The target is Co-chaperone DjlA N-terminal domain-containing protein, from a Planctomycetaceae bacterium.

Target sequence: MDKQQTVDYLVNIYAVIAADGEVERSETRVFEVIAREIGAGFFERKKAIEAYKESQATATLTGRWSEKVRNLEDMLFAAYCSGSLAPDEKEIIVTQARVLGIEKEQLTVIKTEAKQRFDALR

Starting nanobody, numbered sequentially: QVQLQESGGGSVQAGGSLKLSCAASGRTVSSLYIGWFRQAPGQDREFVATITRGGGTIYADSVKGRFTISRDNAKNTGYLQMNSLKPEDTAVYYCAATEKRPYLPPGEIDYWGQGTQVTVSS

A model of the two together, with the target as the first chain:
């Protein structure tokens, strides 16, 4: 991913963890773990947080289909780390799945993978 | 350590079918994600399909409905059934295996096969 795609990726992660208006230390750690996995530095992380605070909306992610699917799994993972999958977080994630053309069956597989990843942390 | 060997590639007319096999040795694949990637000339490797340890499947949008990934843990083998083949499916197909989530960049995949050529003529 280029720098702008990386920022857009992280905007979507931050949108989930900030959905209720508060970002806890555990959610900040999840954001940073995901950012490191995709090769995002301090600048991309800071820019993503600023962009979300200005727009209060998810970003349109461009790039490979696999990167879009990965983004969706990371959104679900972050939602699990913030507690239960709250209605606001679920709405964000379902909307993103629709934008990506991901059908319910595939979304269920992705959700299961995110849940298993979350359970492995405990 | 896992070693992967693809087979079943070849030439076929558009609309035809091929079944790829990925035989694993050195370790059972039941604890791994199995996936298929492909690389056309002058392009990067792209995700095609994956099957999770629990049997859930995820496909790239370009192959959904035409390709079916499966696994036979008793034979330590993964499969990719490719139906309704199109000229744009022409590529070297690589089997992949990993303990990590399967949408990772190619450089983060644990095990690769050598590749098998699939050629679809119009």
């Amino acid at each position: 991913m280029d720098k702008q795609q990386t920022v857009d990726y992280l905007v979507n992660i931050y949108a989930v963890i900030a959905a209720d208006g508060e970002v806890e230390r555990s959610e900040t750690r999840v954001f940073e773990v995901i950012a490191r996995e995709i090769g995002a530095g301090f600048f991309e992380r800071k820019k993503a947080i600023e962009a979300y605070k200005e727009s209060q909306a998810t970003a349109t992610l461009t790039g490979r289909w696999s990167e879009k699917v990965r983004n969706l799994e990371d959104m679900l993972f972050a939602a699990y780390c913030s507690g239960s999958l709250a209605p606001d977080e679920k709405e964000i994630i379902v909307t993103q799945a629709r934008v990506l053309g991901i059908e319910k069956e595939q979304l269920t597989v992705i959700k299961t993978e995110a849940k298993q990843r979350f359970d492995a942390l405990r | 350590q896992v070693q992967l060997q693809e087979s079943g590639g070849g030439s076929v007319q558009a609309g035809g079918s091929l079944k790829l096999s990925c035989a694993a040795s050195g370790r059972t694949v039941s604890s791994l994600y199995i996936g298929w990637f492909r690389q056309a000339p002058g392009q990067d490797r792209e995700f095609v399909a994956t099957i999770t340890r629990g049997g859930g499947t995820i496909y790239a949008d370009s192959v959904k409905g035409r390709f079916t990934i499966s696994r036979d843990n008793a034979k330590n083998t993964g499969y990719l059934q490719m139906n309704s083949l199109k000229p744009e499916d022409t590529a070297v197909y690589y089997c992949a295996a990993t303990e990590k989530r399967p949408y990772l960049p190619p450089g983060e995949i644990d095990y690769w096969g050598q590749g098998t050529q699939v050629t679809v003529s119009s």

All structures and outcomes here were computed, with each effect judged by comparing predicted interfaces, and none was measured.

## Step 1: Positions 59, 101, 103 and 104

With p.Tyr59Gln/p.Arg101Lys/p.Tyr103His/p.Leu104Val, predicted binding was much weaker than for the starting design, which remained the incumbent. In the original CDR3, Arg101 had formed salt bridges with target Glu37, Glu73 and Asp74, while Tyr103 lay against target Val69, Arg70 and Glu73. The variant could not be placed reliably, leaving no single replacement to blame.

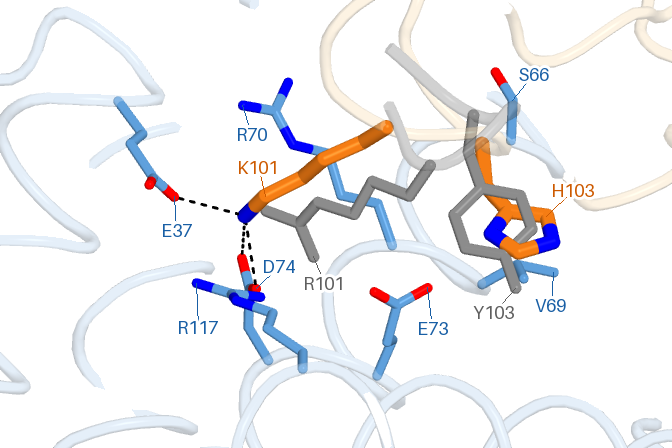
p.Arg101Lys/p.Tyr103His near target Glu37, Arg70, Glu73 and Asp74, with old side chains gray, new ones orange and target residues blue. The close-ups each come from a single predicted structure, whose polar contacts are dashed; a bond that most other predictions lack is treated as absent in the text.

## Step 2: Positions 102 and 103

The CDR3 pair p.Pro102Leu/p.Tyr103Phe gave stronger predicted binding and became the incumbent. Leu102 reached target Glu113, whereas proline had made no consistent contact. Phe103 gave up tyrosine's hydrogen bond to target Glu73 but touched target Ile110, as did binder Ile58. Added nonpolar contact may have outweighed that loss and the loss of binder Tyr59's backbone hydrogen bond to target Gln106.

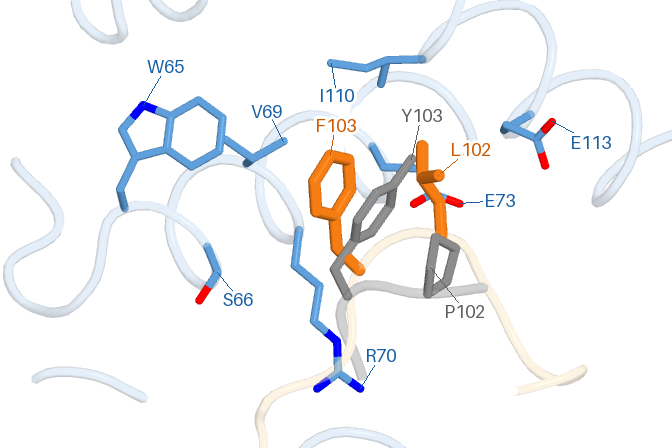
p.Pro102Leu/p.Tyr103Phe with target Val69, Arg70, Glu73, Ile110 and Glu113.

## Step 3: Position 105

Predicted binding was much stronger with p.Pro105Leu, which was carried forward. This CDR3 proline had touched only target Arg70, while leucine also covered Ser66 and Glu67, probably thanks to its longer reach. Binder Ala60 and Asp61 settled against target Trp65 and Tyr59 recovered its hydrogen bond, although Phe103 lost its close contacts.

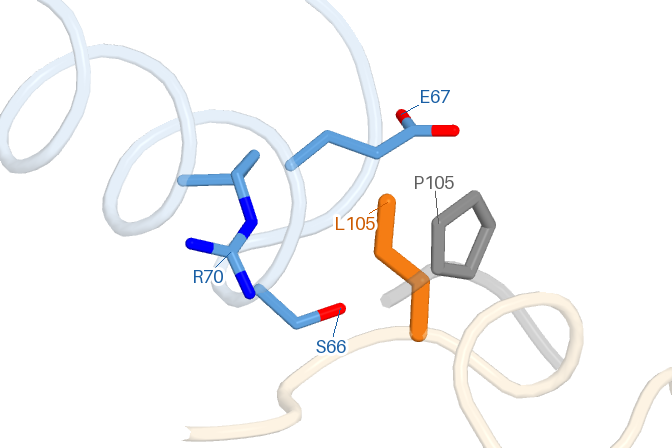
p.Pro105Leu beside target Ser66, Glu67 and Arg70.

## Step 4: Positions 101 and 105

Next came p.Arg101Gly/p.Leu105Tyr, which made predicted binding much weaker and was dropped. It removed the side chain bridging to target Glu73 and put a bulky ring where leucine had met target Ser66, Glu67 and Arg70. Either could have hurt, and no dependable complex emerged to distinguish them.

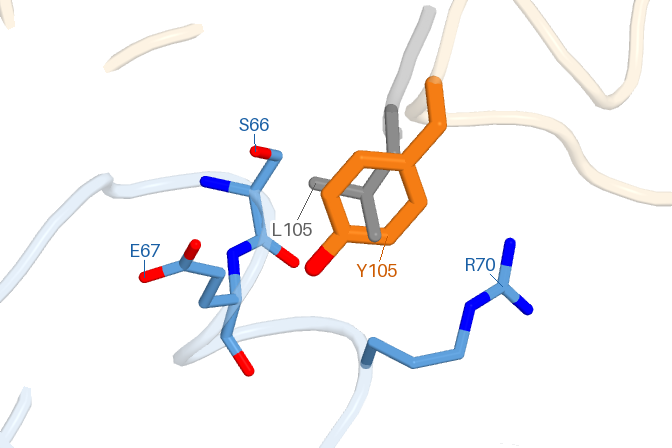
p.Leu105Tyr with target Ser66, Glu67 and Arg70.

## Step 5: Position 101

The charge reversal p.Arg101Asp left predicted binding much weaker, so the incumbent stood. Arginine had paired with target Glu73 and rested against target Arg117, despite the like charges of Arg117 and Arg70. Aspartate merely grazed target Glu113, and binder Leu104 lost contact with target Arg70. A short acid seems poorly suited to the acidic residues nearby.

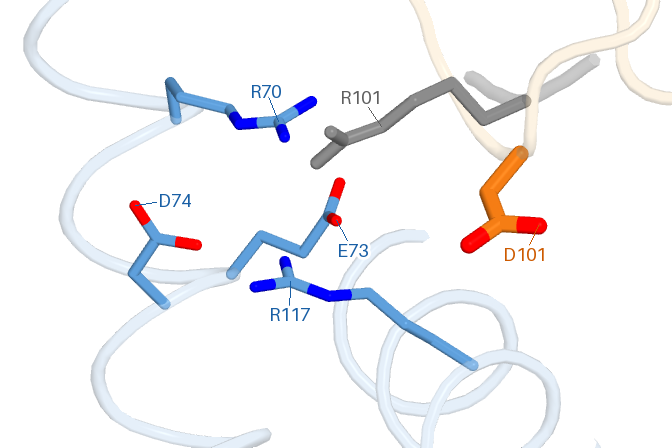
p.Arg101Asp near target Arg70, Glu73, Asp74 and Arg117.

## Step 6: Positions 52 and 103

For p.Thr52Ile/p.Phe103Asp, predicted binding was much weaker, and neither replacement was kept. Thr52 in CDR2 had contacted target Glu113, while Phe103 only brushed target Arg70. Extra bulk at 52 or a new charge in CDR3 might be responsible, but the variant's placement was too uncertain to tell.

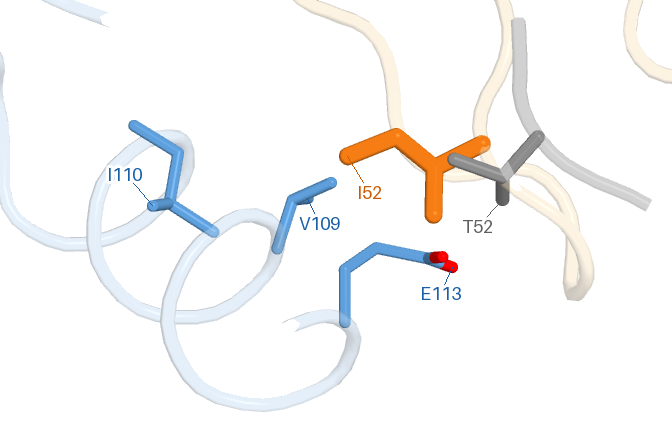
p.Thr52Ile, laid onto the earlier design's pose, with target Val109, Ile110 and Glu113.

## Step 7: Position 59

In CDR2, p.Tyr59His produced stronger predicted binding and a new incumbent. Both residues made the same backbone hydrogen bond to target Gln106, so the contacts did not explain the gain.

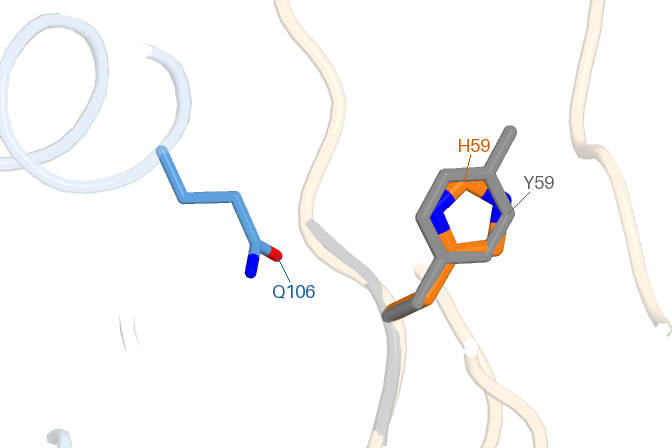
p.Tyr59His beside target Gln106.

## Step 8: Position 54

Predicted binding was about the same after p.Gly54Arg, and the incumbent stayed. This CDR2 glycine had no lasting contact, and arginine only skimmed target Thr112 and Gln116, apparently too lightly to matter.

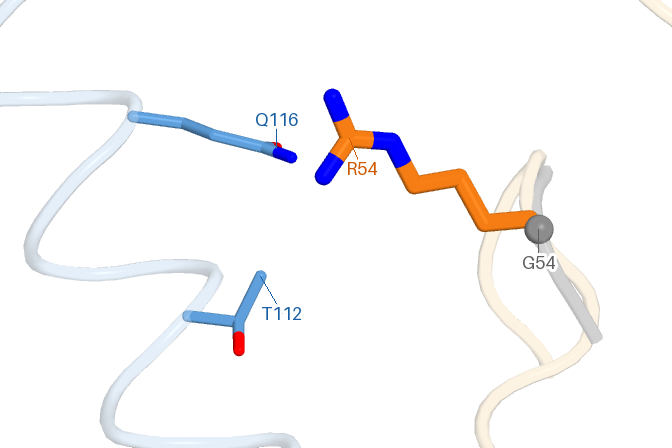
p.Gly54Arg near target Thr112 and Gln116.

## Step 9: Positions 34, 52, 54 and 109

The combination p.Ile34Leu/p.Thr52Val/p.Gly54Arg/p.Ile109Val gave stronger predicted binding and was carried forward whole. Val52 retained threonine's contact with target Glu113 and added target Val109, a natural partner for a nonpolar side chain. Binder residues 34 and 109 made no regular contact, and Arg54 remained peripheral, so Val52 was a plausible but unproven source of the gain. Salt bridges from binder Asp44 to target Arg64 and binder Arg101 to target Glu73 disappeared.

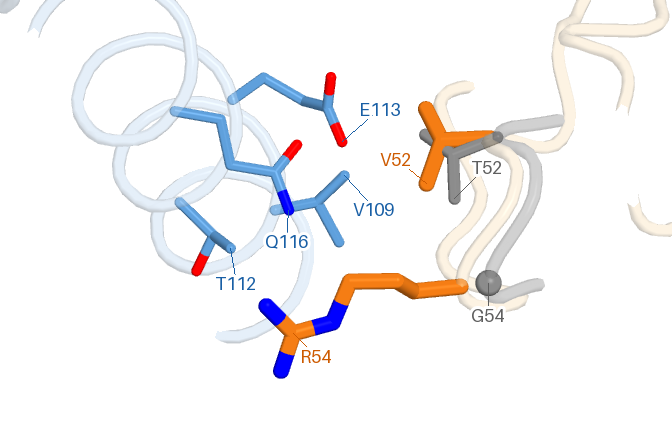
p.Thr52Val/p.Gly54Arg with target Val109, Thr112, Glu113 and Gln116.

## Step 10: Position 104

Introducing p.Leu104Ser into CDR3 made predicted binding much weaker, and leucine was retained. It had nestled against target Val69 and Arg70, whereas serine scarcely reached Arg70. Binder Leu102 also lost its backbone hydrogen bond to that arginine. Binder Asp44 and Arg101 regained salt bridges, which apparently could not make up for the missing hydrophobic contact.

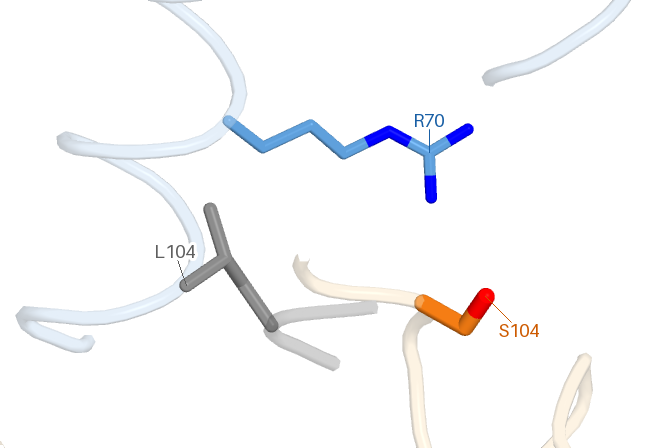
p.Leu104Ser beside target Arg70, with the old binder laid onto the new pose.

## Step 11: Positions 57, 104, 105 and 108

Under p.Thr57Ser/p.Leu104Gly/p.Leu105Lys/p.Glu108Gln, predicted binding was much weaker, and the set was discarded. It removed both leucines lying against target Arg70, along with the charge behind binder Glu108's salt bridge to it. No trustworthy complex was obtained, though step 10 suggested that losing Leu104 could have been enough.

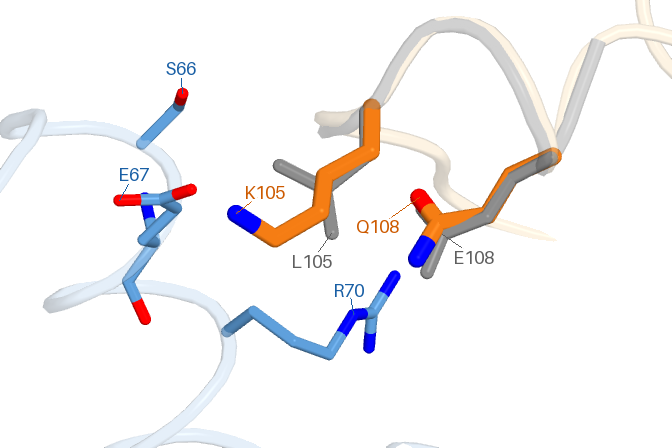
p.Leu105Lys/p.Glu108Gln, laid onto the earlier design's pose, with target Ser66, Glu67 and Arg70.

## Step 12: Position 56

The CDR2 replacement p.Gly56Val resulted in weaker predicted binding and was not kept. Valine pressed against target Glu105 and Val109, where glycine had only brushed Val109. However, binder Ile58 traded target Val109 and Ile110 for Trp65 and Gln106, and binder Val52 lost target Glu113. The added bulk probably shifted the loop out of a better fit.

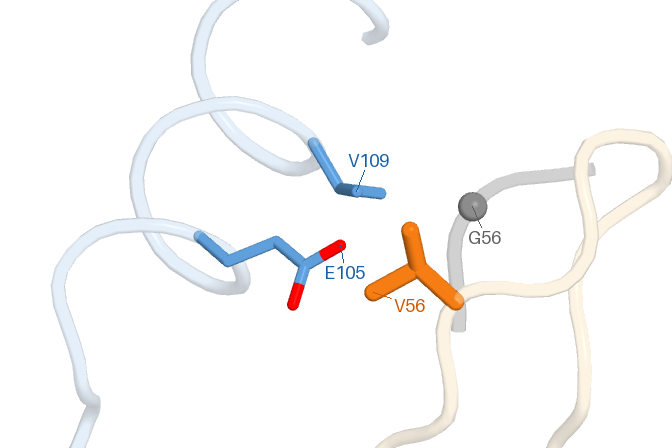
p.Gly56Val beside target Glu105 and Val109.

## Step 13: Position 52

With p.Val52Arg, predicted binding was weaker, so valine stayed. Arginine still touched target Val109, and it added a salt bridge to target Glu113 and a hydrogen bond to target Gln116. Yet Tyr33 in CDR1 lost both its hydrogen bond and its packing with Glu113, suggesting that the long side chain displaced a more useful partner.

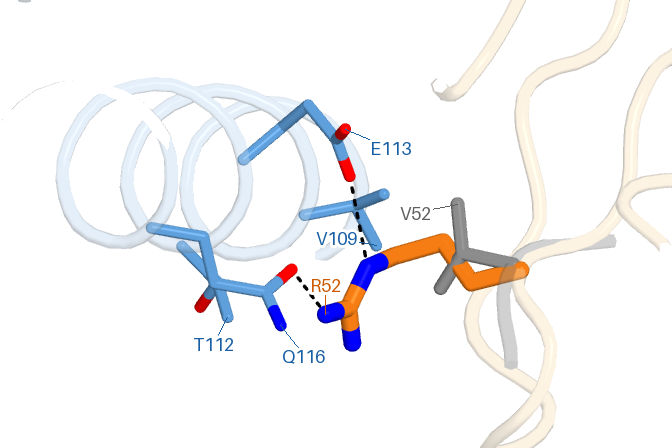
p.Val52Arg with target Val109, Thr112, Glu113 and Gln116.

## Step 14: Position 59

Predicted binding was essentially unchanged by p.His59Gln, and histidine remained. The hydrogen bond to target Gln106 persisted, as might be expected for one made through the binder's backbone.

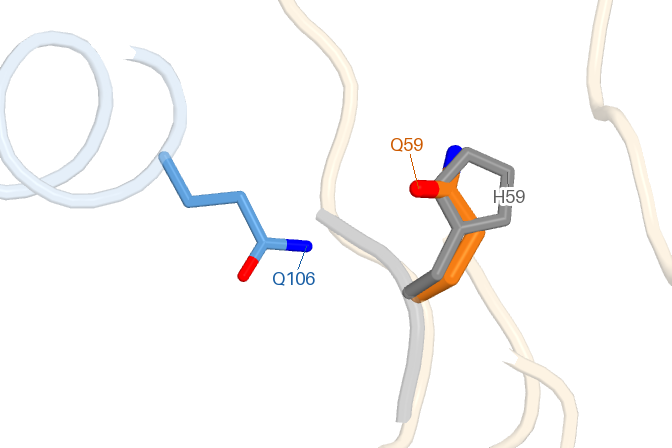
p.His59Gln beside target Gln106.

## Step 15: Positions 57 and 102

Pairing p.Thr57Asn/p.Leu102Ile led to weaker predicted binding, leaving the incumbent in place. Asn57 skimmed target Gln106 and Val109 as threonine had, and Ile102 kept leucine's contact with target Glu113 and backbone hydrogen bond to target Arg70. Binder Asp44 even regained its salt bridge, so the contacts left the decline unexplained.

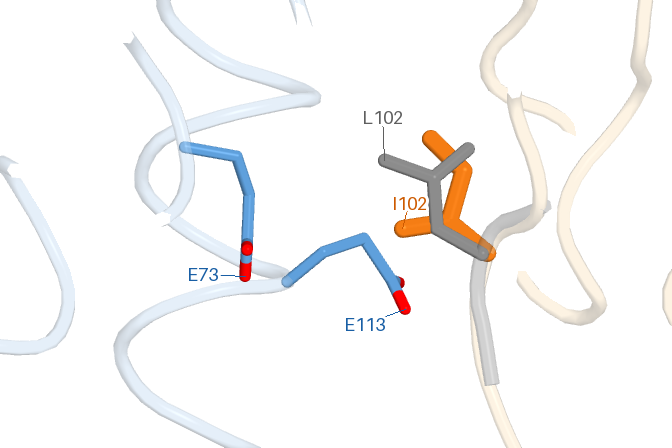
p.Leu102Ile near target Glu73 and Glu113.

## Step 16: Position 54

After p.Arg54Gln, predicted binding was about the same, and arginine was kept. Glutamine grazed target Thr112 and Gln116 just as arginine had, implying that the charge contributed little.

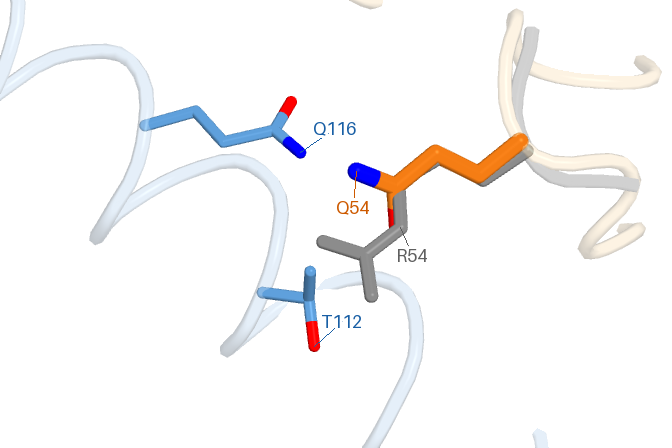
p.Arg54Gln near target Thr112 and Gln116.

## Step 17: Position 54

Likewise, p.Arg54Leu left predicted binding about level and was not adopted. Leucine made only a glancing contact with target Gln116, consistent with a tolerant position at the interface's edge.

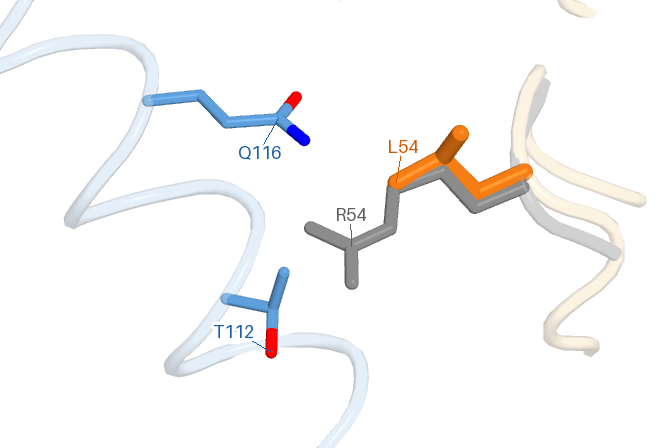
p.Arg54Leu near target Thr112 and Gln116.

## What this target wants

The best design came from step 9, with much stronger predicted binding than the start and a confidently modelled interface.

Final sequence: QVQLQESGGGSVQAGGSLKLSCAASGRTVSSLYLGWFRQAPGQDREFVATIVRRGGTIHADSVKGRFTISRDNAKNTGYLQMNSLKPEDTAVYYCAATEKRLFLLPGEVDYWGQGTQVTVSS

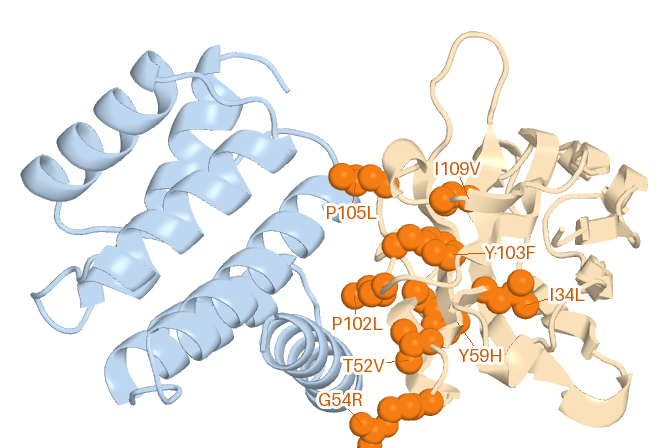
The whole final complex, with the target pale blue, the binder pale orange and side chains that differ from the start as orange spheres.

The predictions favor nonpolar CDR3 side chains against the target's helices. The clearest cases are binder Leu104 against target Val69 and Arg70, and binder Leu105 across target Ser66, Glu67 and Arg70. Binder Leu102 and Glu108 also engage that arginine, through a backbone hydrogen bond and a salt bridge respectively. Arginine is favored over aspartate at binder position 101, even though its salt bridges did not persist.

In CDR2, the predictions favor a compact residue at 52 and glycine at 56, letting Ile58 cover target Val109 and Ile110 while binder Tyr33 bonds to target Glu113. Histidine or glutamine suits binder position 59, and 54 tolerates varied chemistry. The framework completes the modelled interface, with binder Phe47, Ala60 and Asp61 against target Trp65, and binder Lys64 paired with target Glu103.

The changes to avoid are a small polar residue at binder position 104, an acid at 101, and CDR2 bulk that displaces existing contacts. Extra salt bridges did not rescue predicted binding when they came at the expense of close packing.